Biochemist: The target is a LysR substrate-binding domain-containing protein from Pseudomonadota: MSRGPSASLSRALCRAAEGAGTQVEIVTADATDWTSATFVGARHHIRLIAPASVALDSWLALLPMADIVVPGHVVAEISLVRSQAASHLPVEIGLSALTLAA

The starting minibinder is: SIMTMFRRIFEAGSKKIEKLRKAGIAEGVSDEELMEKLGRKVFTVAFLGASEKEIDEIVEQFMKYAKPAMAEKKARKN

Backbone model:
């Protein structure tokens, strides 16, 4: 088995950002196995950076409801926090996601 | 406007809920509870720095819009 859907999720996030009129860089992407009585999946922690923009703001706000497609999996949950050290510096984004094998 | 924002959030949330239901996820949680939780996540990101009380108030107003809209949508499918 490969490392699960982590690379696919990262690619899907980058494509979604481009579709929204911005771009993101994946700084780190980690995943840990997650299991419940009903589901097998992974919890992801992804750190991204992006230039500050209105497009980024809009995309990030709706991301918890976004239909992010990762083949063979369902992205059940996305949450994130963002921070920016100064207005001219990149926005830093800490994203958590739960994917379930489907 | 705030109402335009609520409509967009409701539409996106409805699609997300449908996807979760088709996958068998979130059994035992009502559509209203799911919509409230999803909306809260959106508002928390959109209103960076808002207090918990401010977010609770926005979620309350959103749900005043969303509950009737969900009921109307359900009635049309039946």

How does it sit?

Structural biologist: All structures here are predicted, and the verdicts on binding are computed from their interfaces, not measured. On binder helix 1, I9 and A12 rest against target M65, and L20 against A76. Binder K16 hydrogen-bonds to the target's V75 backbone, and K19 pairs with target D67. The binder's loop residue I25 covers target F39, V74, A76 and L100.

On binder helix 2, L38 touches target M65, while K41 lies against target P64 and forms a salt bridge with E77. Binder V42 meets target A61, L62 and M65, and V45 meets target L60, A61 and L80.

Biochemist: What does L38->K/K41->L/V42->D do in helix 2?

Structural biologist: It ranks far worse, with no reliable placement on the target. Charges replace two nonpolar side chains beside target M65, and leucine cannot pair with target E77. Any of these could contribute.

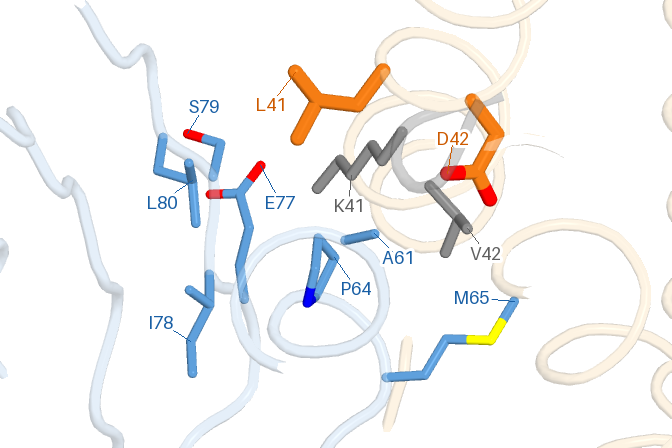
K41->L/V42->D overlaid on the parent pose, with old side chains gray, new ones orange, and target residues, including M65 and E77, blue. These views use one predicted model apiece and draw its polar contacts as dashes; the description keeps to bonds found in a majority of the models.

Biochemist: And R8->E/V42->S?

Structural biologist: Predicted binding is improved, making this the parent sequence. Serine trades valine's nonpolar contacts for a hydrogen bond to the target's A61 backbone, while position 8 only grazes target L62 either way. The bond may explain the gain, but neither change is tested alone.

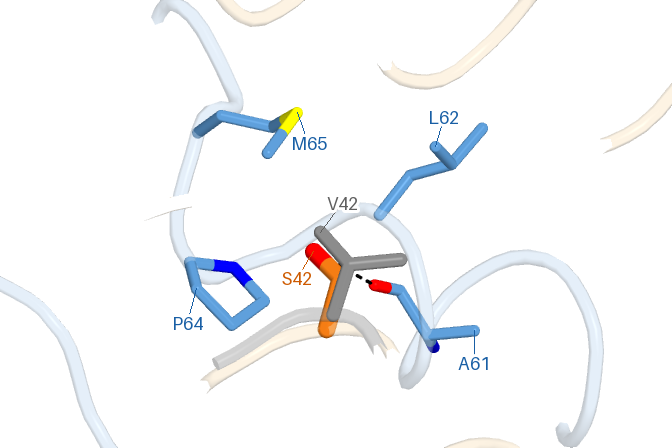
V42->S beside target A61, L62, P64 and M65.

Biochemist: What about G13->I in helix 1?

Structural biologist: It is expected to hurt badly. Isoleucine presses on target M65, which glycine hardly reaches, but binder I9 and L38 lose that methionine. The bulk may shift the helices, and new contacts with target D67 and S79 do not compensate.

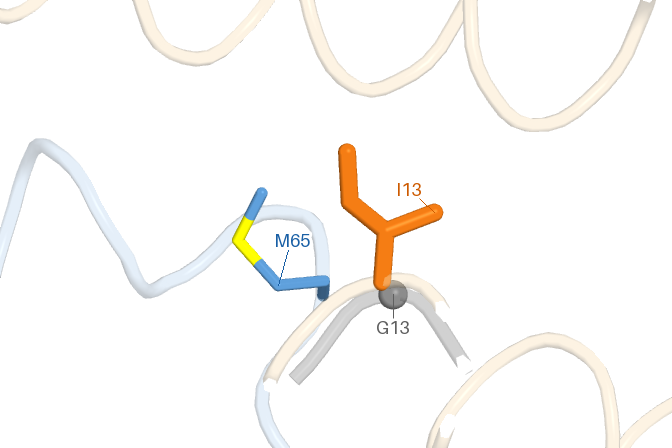
G13->I beside target M65.

Biochemist: How does V45->W in helix 2 fare?

Structural biologist: Predicted binding is sharply reduced, and the pose becomes uncertain. Valine fits against target L60, A61 and L80, where tryptophan's double ring is probably too large.

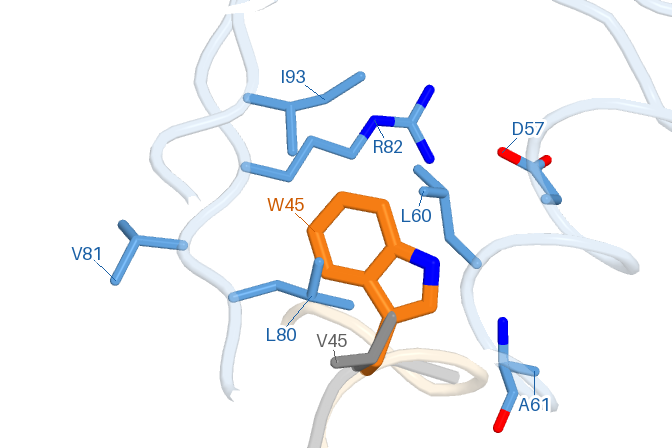
V45->W with target L60, A61, L80 and R82.

Biochemist: And I9->Q in helix 1?

Structural biologist: That is predicted to be very harmful. Isoleucine gives target M65 a nonpolar neighbor, whereas the glutamine design has no dependable pose. A polar amide may suit this spot poorly.

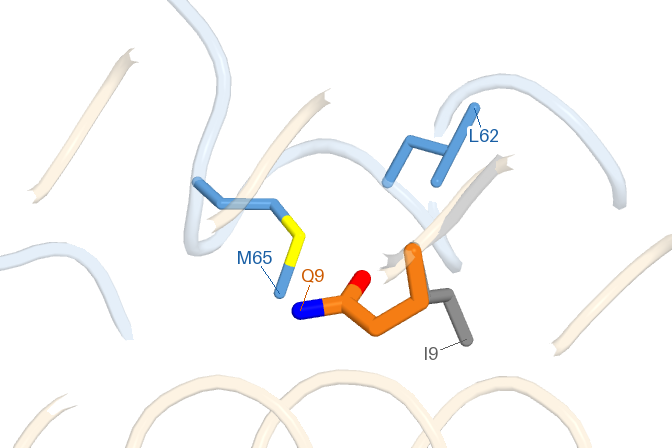
I9->Q overlaid on the parent pose, near target L62 and M65.

Biochemist: What happens with S42->L/A46->F?

Structural biologist: The design ranks far worse and cannot be placed with confidence. Leucine cannot make serine's hydrogen bond to target A61, and phenylalanine adds a ring where alanine just brushes that residue. Helix 2 may become too crowded there.

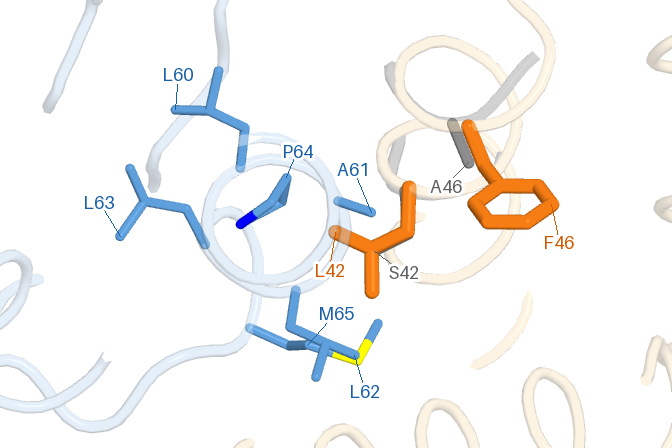
S42->L/A46->F overlaid on the parent pose, near target A61, L62 and M65.

Biochemist: And A23->M/V45->F?

Structural biologist: Together they are expected to hurt greatly, leaving the pose unresolved. Binder A23 only skims target F39 and V74. A ring at 45 may crowd target L60, A61 and L80, as suspected for tryptophan, though methionine could share the blame.

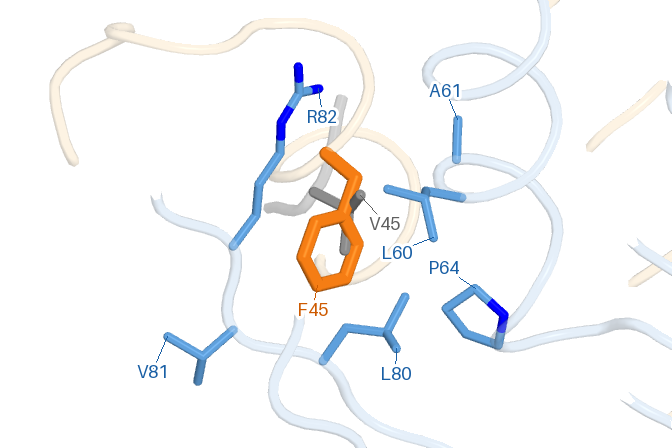
V45->F with target L60, A61 and L80.

Biochemist: What comes of K16->T/K41->D?

Structural biologist: Predicted binding is greatly reduced, with no trustworthy pose. In the parent sequence, K16 reaches target M65 and the V75 backbone, while K41 lies along target P64 and S79. Shorter side chains probably cannot span those gaps, and aspartate may repel target E77.

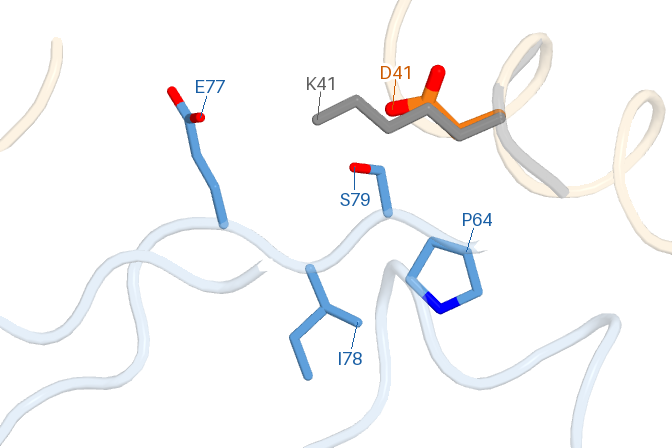
K41->D overlaid on the parent pose, near target P64, E77 and S79.

Biochemist: How about L48->F, in the loop after helix 2?

Structural biologist: It is predicted to be helpful and joins the parent sequence. Both side chains lie against target R82, but an aromatic face may better suit arginine's flat, positively charged end.

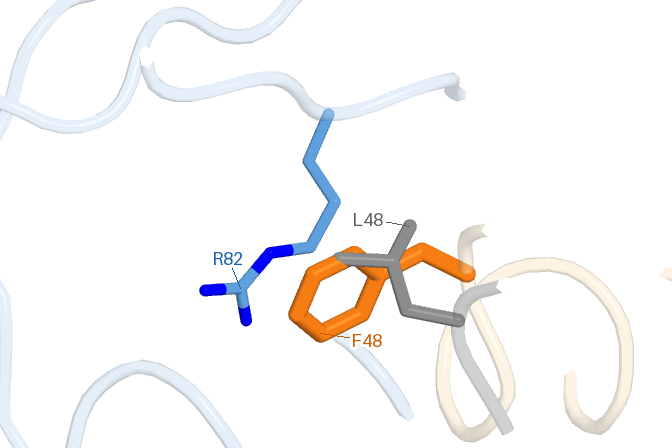
L48->F beside target R82.

Biochemist: And V45->L/F48->Q?

Structural biologist: Predicted binding is about unchanged, so the parent sequence stays. Leucine keeps target A61 and L80 and swaps L60 for P64. Glutamine both touches and hydrogen-bonds to target R82. Binder K41 trades packing against target S79 for hydrogen bonds to it and the I78 backbone. Both changes may be tolerated, or their effects may cancel.

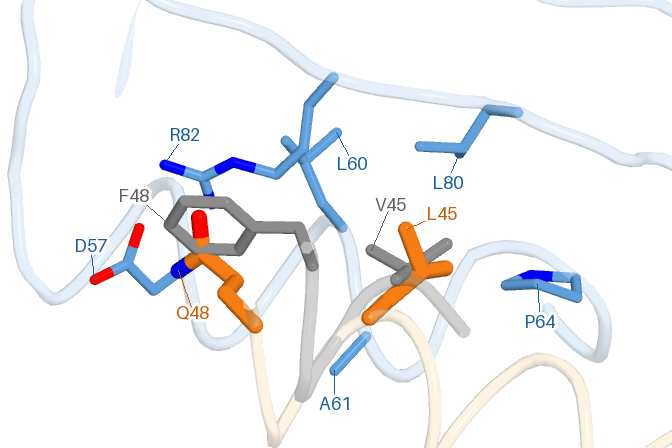
V45->L/F48->Q with target L60, A61, P64, L80 and R82.

Biochemist: What does I9->N do?

Structural biologist: It ranks much worse. Asparagine still touches target M65, but binder K16, I25 and K41 lose their packing against target M65, V74 and S79, respectively. As with glutamine, polarity here may unsettle how the binder sits.

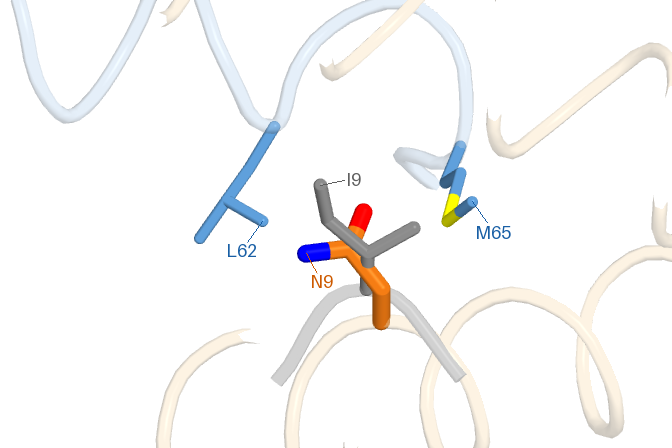
I9->N beside target L62 and M65.

Biochemist: And F43->L/A50->K/M70->L, in helix 2, the following loop and helix 3?

Structural biologist: This design ranks better and becomes the parent sequence. None of these positions contacts the target consistently, before or after. Target M65 gains binder S42 as a partner and loses I9, but the contacts do not explain the improvement.

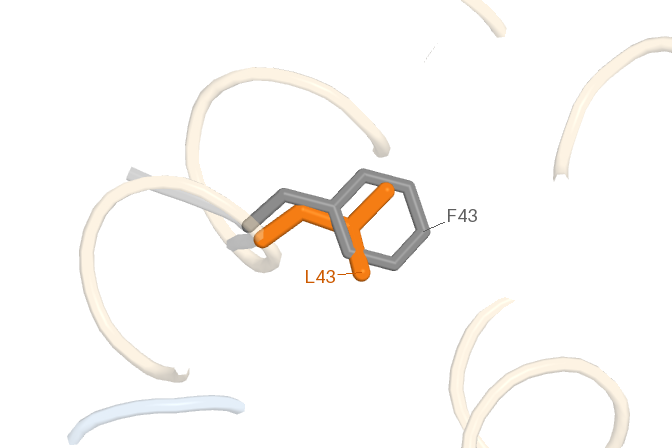
F43->L, with no target residue close enough to draw.

Biochemist: What about the loop changes I25->E/F48->P?

Structural biologist: They are predicted to be very harmful. Glutamate touches target A76 and L100 but loses isoleucine's contacts with F39 and V74, perhaps because charge suits that nonpolar patch poorly. Proline still meets target R82, though without an aromatic face.

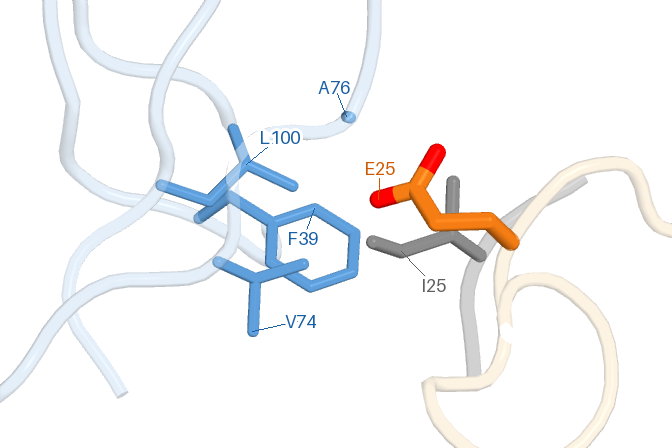
I25->E with target F39, V74, A76 and L100.

Biochemist: And K16->E/K19->Y/F48->R?

Structural biologist: Predicted binding is heavily reduced, and no clear pose emerges. The changes remove the lysines that bond to the target's V75 backbone and D67, and put a positive charge by target R82. Each is a plausible cost.

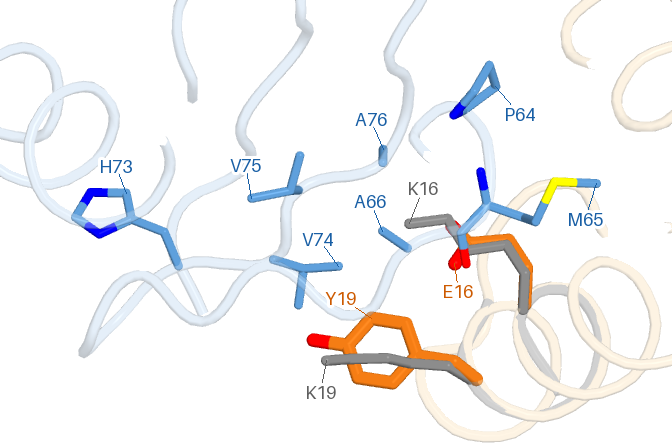
K16->E/K19->Y overlaid on the parent pose, near target M65, V74 and V75.

Biochemist: How does S42->V/V45->P compare?

Structural biologist: It ranks far worse, with its placement in doubt. Valine gives up serine's bond to target A61, but the starting design docks with valine there. That makes proline the likelier culprit, since it could distort helix 2 opposite target L60, A61 and L80.

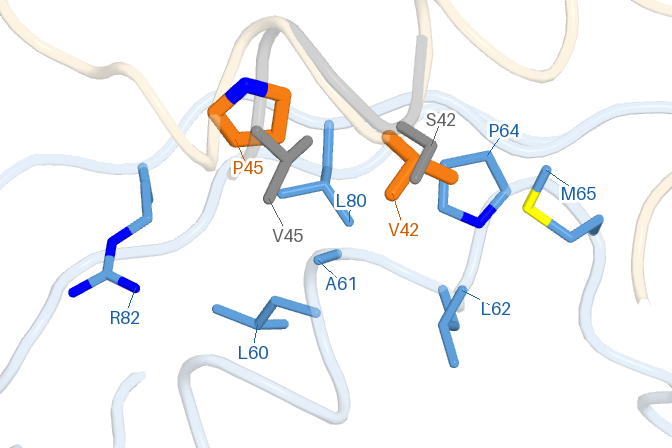
S42->V/V45->P overlaid on the parent pose, near target L60, A61, M65 and L80.

Biochemist: And G24->Y/V45->M/F48->D?

Structural biologist: That combination is expected to hurt severely, and yields no convincing pose. Tyrosine replaces a loop glycine that grazes target F39, methionine lengthens the side chain facing target L80, and aspartate removes the ring against target R82. Their effects cannot be separated.

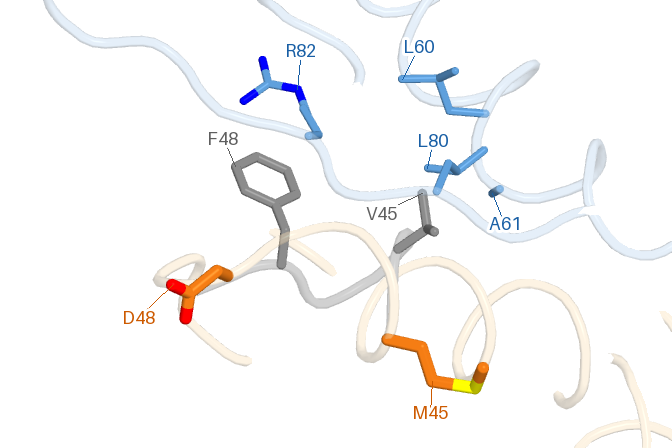
V45->M/F48->D with target L60, A61, L80 and R82.

Biochemist: Which design is best overall?

Structural biologist: The one carrying R8->E/V42->S/F43->L/L48->F/A50->K/M70->L, which ranks far better than the start and has a confidently predicted interface.

Its sequence is: SIMTMFREIFEAGSKKIEKLRKAGIAEGVSDEELMEKLGRKSLTVAFFGKSEKEIDEIVEQFMKYAKPALAEKKARKN

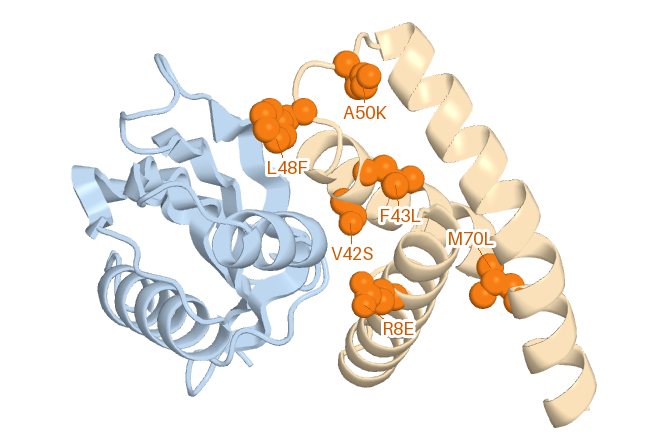
The final complex, with the target pale blue, the binder pale orange, and side chains differing from the start as orange spheres.

Biochemist: So what does this target want from a binder?

Structural biologist: The predictions favor nonpolar side chains on its nonpolar patches: binder A12 on target M65, L20 on target A76, I25 on target F39, V74 and L100, and a compact V45 on target L60, A61 and L80. They favor lysines at 16, 19 and 41, reaching the target's V75 backbone, D67 and E77. A small hydrogen-bond donor at 42 appears to suit target A61, and an aromatic ring at 48 suits target R82.

They disfavor bulk at binder position 13, tryptophan at 45, and polar amides at 9, even though I9 no longer packs against the target in the best design. Less certainly, because these changes come in combinations, they argue against phenylalanine or proline at 45, leucine at 42, and acidic side chains at 16, 25, 41 or 42.